Client: The target is a YlxR family protein from the Terrabacteria group: MSAGRKTHGRTCIACRQVADKPELVRVVRAVDGFIHIDPSGKVNGRGAYVHPRQQCFDAAIRRRRFDHALKVRLQEDDTDKLLKDFERLKNVIEFDAHKEGDSS

The starting nanobody, numbered sequentially, is: EVQLVESGGGLVQPGGSLRLSCAASGYILSIVLIGWYRQAPGKGREFVAAIIGFRRKKYADSVKGRFTISRDNSKNTVYLQMNSLRAEDTAVYYCAAKLLSPDERLYWGQGTQVTVSS

Folding the sequences together gives this model.
Amino acid sequence: MSAGRKTHGRTCIACRQVADKPELVRVVRAVDGFIHIDPSGKVNGRGAYVHPRQQCFDAAIRRRRFDHALKVRLQEDDTDKLLKDFERLKNVIEFDAHKEGDSS
Amino acid sequence: EVQLVESGGGLVQPGGSLRLSCAASGYILSIVLIGWYRQAPGKGREFVAAIIGFRRKKYADSVKGRFTISRDNSKNTVYLQMNSLRAEDTAVYYCAAKLLSPDERLYWGQGTQVTVSS
Repeated sequence: MSAGRKTHGRTCIACRQVADKPELVRVVRAVDGFIHIDPSGKVNGRGAYVHPRQQCFDAAIRRRRFDHALKVRLQEDDTDKLLKDFERLKNVIEFDAHKEGDSS
Repeated sequence: EVQLVESGGGLVQPGGSLRLSCAASGYILSIVLIGWYRQAPGKGREFVAAIIGFRRKKYADSVKGRFTISRDNSKNTVYLQMNSLRAEDTAVYYCAAKLLSPDERLYWGQGTQVTVSS
């Protein structure tokens, strides 16, 4: 019997806790070799999932968890870009309830 | 660049339902927020509902339980199902998206009018 469960989660590569997919963000090594946050989840390539919070992103960088999960050695410019893009993503997640109507 | 086109607005009686659609095109794979804002006459734009990050949904308190946001990934379309409509839901509804980019700006559609009136 197929249960058809939608709560089958992914493991956060940083804290190793299982979470539902909506709680995690994908980082992808795309087929062109570029490494980036993939908000769509649709970019072809090898992916890794992480909580969109500072503690998890920092730990994943520091402990080389992206390198292991993506089967590549991240260079300094890869990690710099991921951290800048993560800061933007974090701001979107935390900000929209308080300020989205004000900027018009 | 992203282009957003809303549809589905109209006139409806209190207690009625409408479904809004927002078709997205352009650089849609970088979207980190897509959803709905509304602006009633004489007021600022206010947040209604959005899909954030991978699939996280958020709603304004005023619409929780009545409105449902959803996405059809095969059509790059986001929907707002609006049930139990009230006069205070009358507004121009805008689709909005934010890309994961240094620019950090919101992209807006042109809006669709929703009028709840007896």

Consultant: Every structure and effect described here comes from a computational model's assessment of the interface, and none is measured.

Client: What does F54Y+L100W do to the nanobody?

Consultant: F54, in CDR2, rests on target L24 and G41, while L100, in CDR3, lies against target I37, D85, R88 and L89. The pair is predicted to be harmful. The variant has no reliable placement on the target. Both side chains grow, so crowding is possible, but neither swap can be singled out.

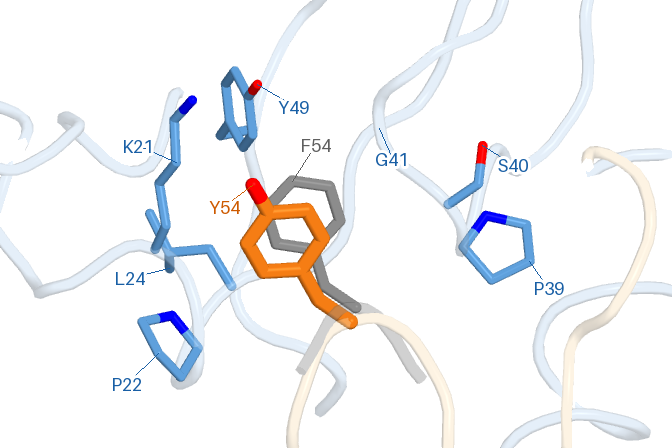
F54Y near target P22, L24 and G41, with the old side chain gray, the new one orange and target residues blue. These views use one predicted model apiece and draw its polar contacts as dashes; the description keeps to bonds found in a majority of the models.

Client: And L29I+E104Q?

Consultant: L29, in CDR1, contacts target S40 and K42, and E104, in CDR3, grazes target R88. Predicted binding is reduced, and the pose is uncertain. Earlier branching at 29 or the lost negative charge near that arginine could be responsible.

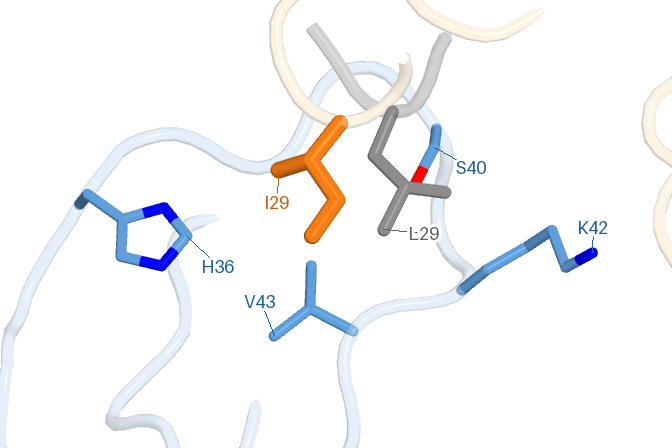
L29I beside target S40, K42 and V43.

Client: What about L100F+S101N?

Consultant: L100 sits among target I37, D85, R88 and L89, and its neighbor S101 only brushes R88. This variant is predicted to be harmful. It finds no dependable pose. A rigid ring may fit the leucine's site poorly, though the asparagine could also matter.

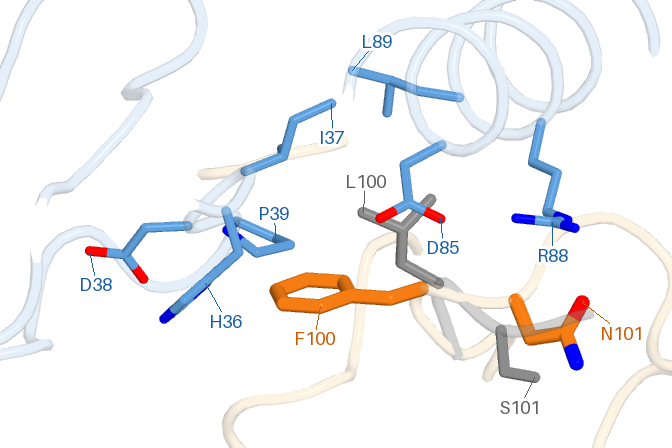
L100F+S101N overlaid on the baseline's pose, near target I37, D85, R88 and L89.

Client: How does L33F+L100A fare?

Consultant: L33 leans on target V92, next to the patch L100 covers. Predicted binding is reduced, with no trustworthy arrangement of the chains. Alanine may leave a gap, or phenylalanine may crowd V92.

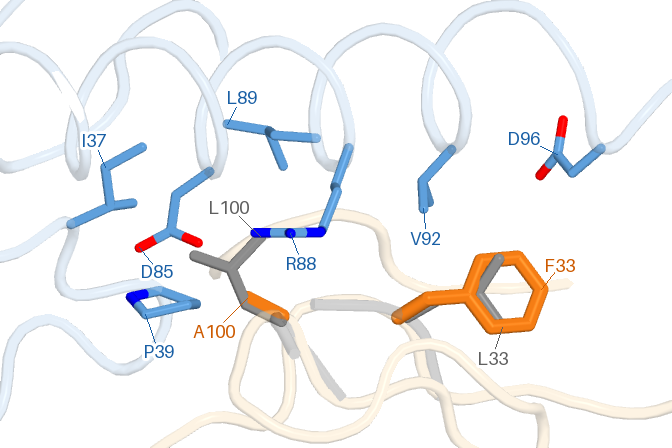
L33F+L100A overlaid on the baseline's pose, near target I37, L89 and V92.

Client: What about P102Q alone?

Consultant: P102, in CDR3, lies against target R88. The swap is predicted to be harmful. The model cannot place this variant with confidence, so contacts offer no explanation.

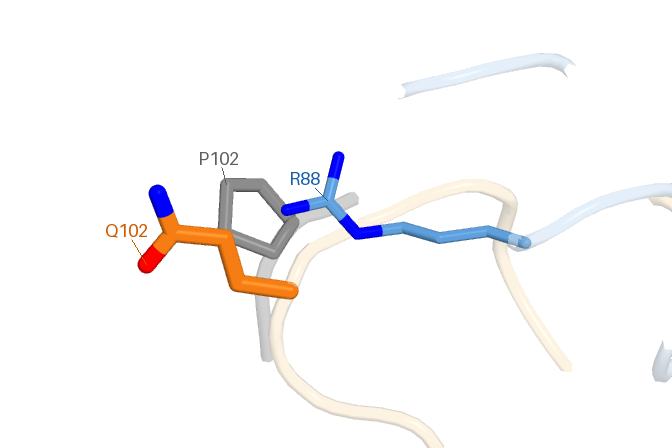
P102Q beside target R88.

Client: And I52L+P102A?

Consultant: I52, in CDR2, meets target V92 and I93, and P102 meets target R88. Predicted binding is reduced, and the pose is again doubtful. Isoleucine's shape may suit that nonpolar helix face, but the two swaps are confounded.

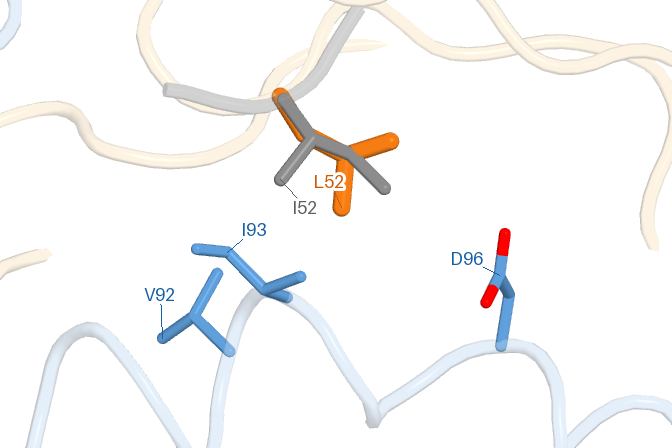
I52L near target V92, I93 and D96.

Client: What happens with F54K?

Consultant: The ring of F54 covers target L24 and G41. Lysine here is predicted to be harmful, and no convincing pose emerges. It may lose ring contact while bringing positive charge near target K21.

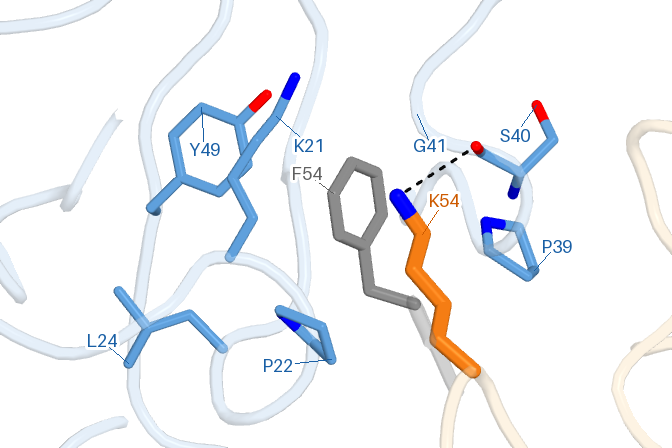
F54K among target K21, P22, L24 and G41.

Client: What about S30N+G53L?

Consultant: S30 in CDR1 and G53 in CDR2 each make only glancing contact with target P39. Predicted binding is greatly improved, and this variant becomes the baseline. N30 still just grazes P39, but L53 now settles against target P39 and L89, and binder R55 picks up target K21. Leucine plausibly fills a hydrophobic space that glycine leaves empty, though both swaps arrive together.

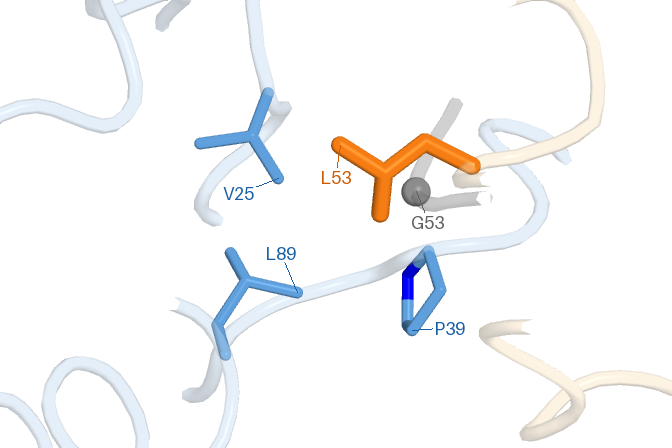
G53L near target V25, P39 and L89.

Client: What if N30S restores the serine?

Consultant: N30 has only that faint contact with target P39. Predicted binding is essentially unchanged, so the baseline keeps N30. Serine is equally peripheral; binder L29 gains a backbone hydrogen bond with target S40, and binder R55 loses target K21. Since this variant retains only G53L, the leucine appears to account for the large gain.

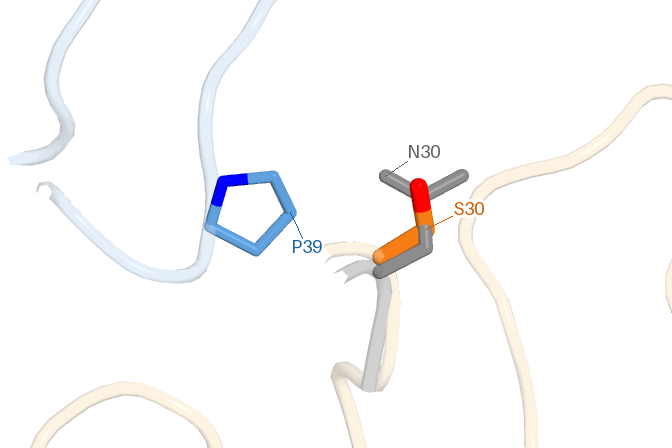
N30S beside target P39.

Client: And P102A by itself?

Consultant: P102 rests on target R88. The swap is predicted to be harmless, but brings no gain and is not kept. Alanine hardly reaches R88, so that contact seems dispensable here. This casts suspicion on I52L in the earlier pair, although the baseline has since changed.

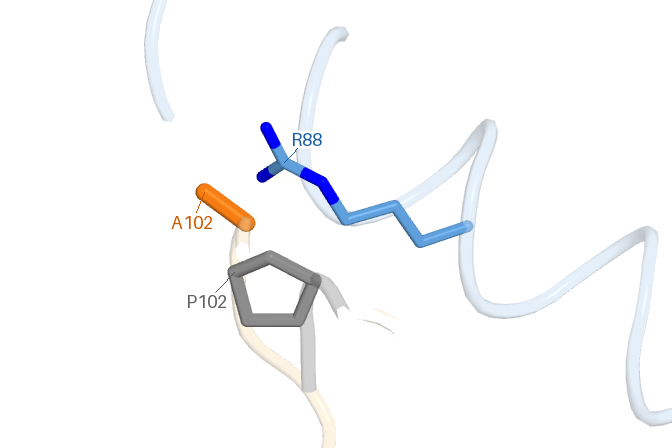
P102A beside target R88.

Client: What does R56I do?

Consultant: R56, in CDR2, skims target P22, E23 and I93. The swap is predicted to be helpful and joins the baseline. I56 itself only brushes I93, but other binder residues adjust: I52 gains contact with target I93, L29 reaches target V43, and R55 trades its contact with target K21 for a hydrogen bond to the P22 backbone. A compact nonpolar residue may let the loop seat better.

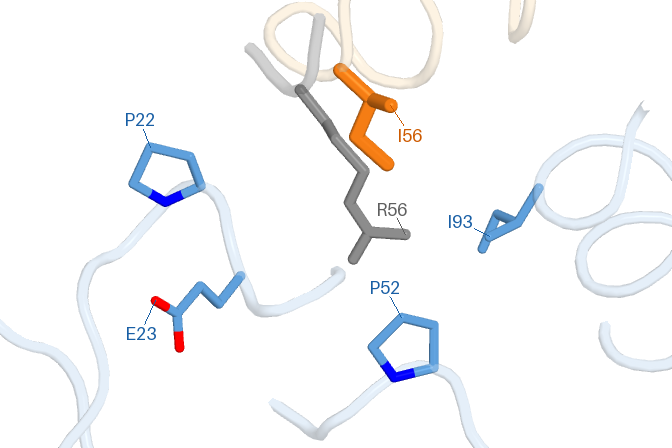
R56I near target P22, E23 and I93.

Client: How about L100N?

Consultant: L100 now contacts target I37, P39, D85, R88 and L89. Predicted binding is sharply reduced. Asparagine loses P39 and scarcely reaches the others. The salt bridge from binder E104 to target R88 also goes, as does binder R55's contact with target E23. A polar amide is probably a poor substitute for leucine against this largely hydrophobic patch.

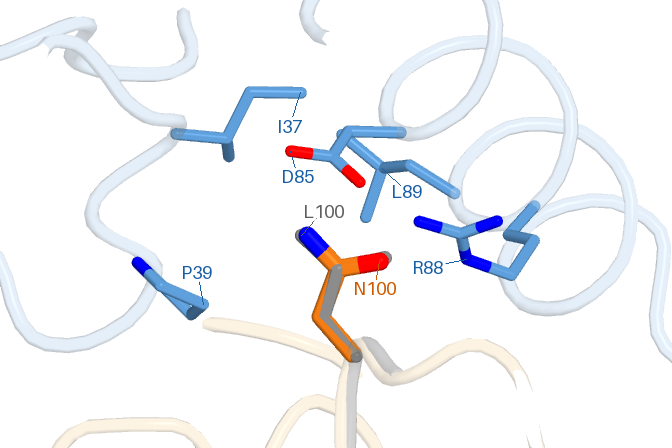
L100N among target I37, P39, D85, R88 and L89.

Client: And V32I+R55S?

Consultant: V32, in CDR1, touches target P39, L89 and V92. R55, in CDR2, lies against target P22 and E23 and hydrogen-bonds to the P22 backbone. Predicted binding is improved, and both swaps enter the baseline.

I32 keeps the same partners, and S55 keeps P22 and the hydrogen bond while releasing E23. Binder L29 gains a backbone hydrogen bond with target S40, and binder F54 reaches target P22. Binder L29, L53 and L100 lose target V43, I93 and R88, respectively. Fuller hydrophobic packing at 32 or less bulk at 55 could explain the gain.

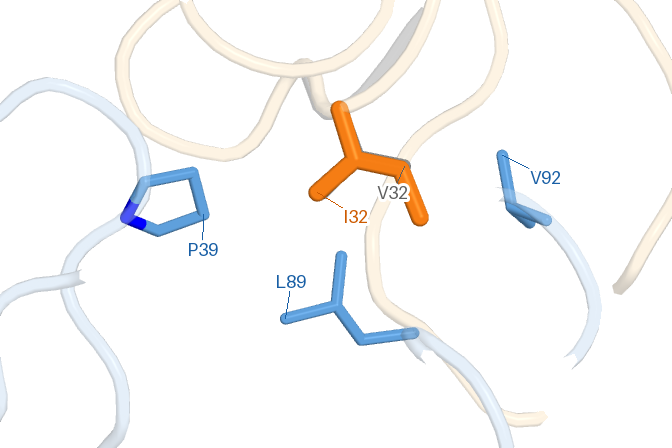
V32I against target P39, L89 and V92.

Client: What about L29T+K58I?

Consultant: L29 rests on target S40, and their backbones share a hydrogen bond. K58, in CDR2, hydrogen-bonds to the backbone of target I93 and F95. Together the swaps are predicted to be very harmful. T29 keeps both interactions and adds target V43, whereas I58 touches F95 but loses the hydrogen bonds. Isoleucine's side chain cannot donate to backbone carbonyls, making it the likelier cause, though it is not tested alone.

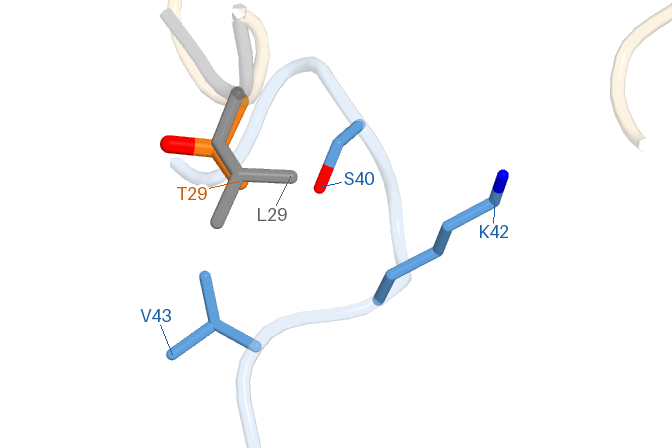
L29T beside target S40, K42 and V43.

Client: And I31A?

Consultant: I31, in CDR1, makes only slight contact with target P39. The swap is predicted to be harmful. Alanine has the same marginal contact, so the interface does not explain the loss. Isoleucine may support the loop's shape.

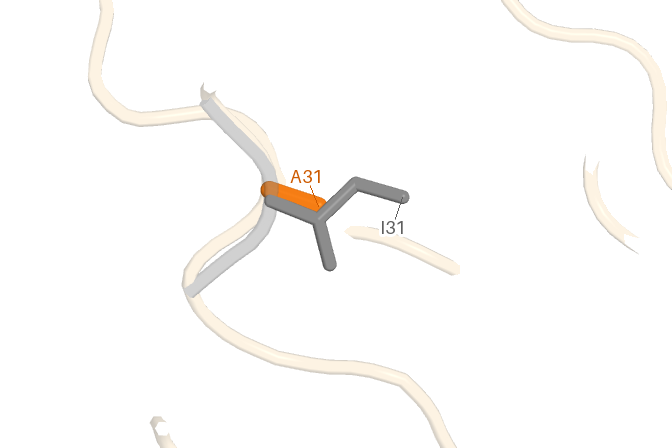
I31A, with no target residue close enough to be drawn.

Client: What does L29F+L53Y do?

Consultant: L29 holds target S40 through side-chain contact and a backbone hydrogen bond, and L53 nestles among target V25, P39, P52 and L89. Predicted binding is greatly reduced. F29 leaves S40 for target V43. Y53 loses P52, keeps the other three, adds target L24 and hydrogen-bonds to the backbone of target L24 and R26. Binder L100 regains target R88. Despite these additions, either ring may be too bulky to let its loop sit well.

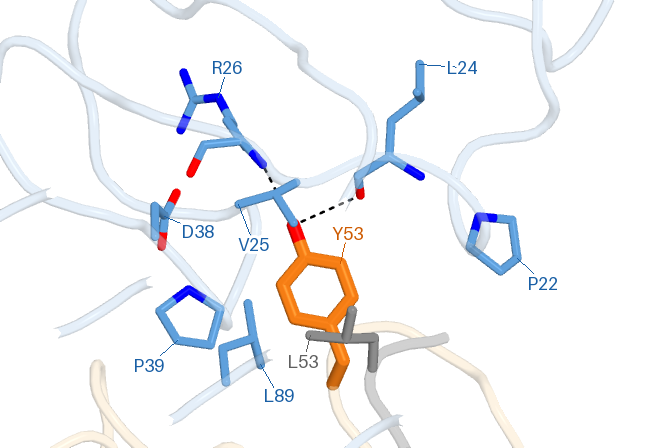
L53Y among target L24, V25, R26, P39 and L89.

Client: Which design is best overall?

Consultant: The one carrying S30N+V32I+G53L+R55S+R56I. Its predicted binding is greatly improved over the start, and its interface is modelled with confidence: EVQLVESGGGLVQPGGSLRLSCAASGYILNIILIGWYRQAPGKGREFVAAIILFSIKKYADSVKGRFTISRDNSKNTVYLQMNSLRAEDTAVYYCAAKLLSPDERLYWGQGTQVTVSS

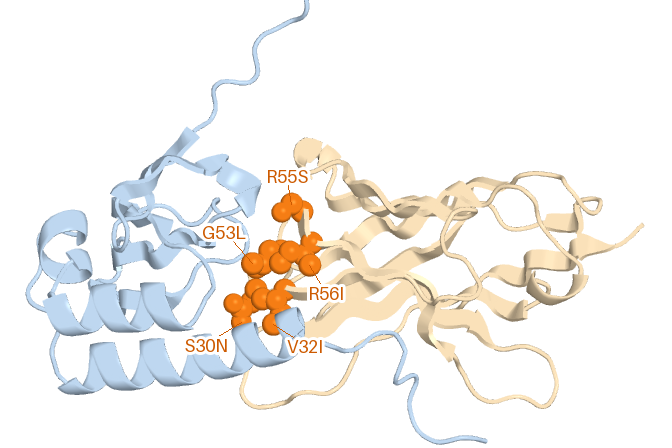
The final complex, with the target pale blue, the binder pale orange and side chains that differ from the start as orange spheres.

Client: What does this target want from a binder?

Consultant: The predictions favor nonpolar, branched side chains over the target surface formed by I37, P39, L89, V92 and I93. Binder L53 and L100 have the clearest support, with I32, L33 and I52 covering the same region. Isoleucine is also favored at binder 31 and 56, and phenylalanine at 54, near target P22.

Around that core, the favored design hydrogen-bonds to the target backbone: binder L29 to S40, S55 to P22, and K58 to I93 and F95. Binder 30 accepts serine or asparagine, and 102 accepts proline or alanine.

The predictions disfavor asparagine at binder 100, lysine at 54, alanine at 31 and, on the starting design, glutamine at 102. Larger rings at 29, 33, 53 or 100, and removal of the lysine at 58, also look risky, although that evidence comes only from paired swaps.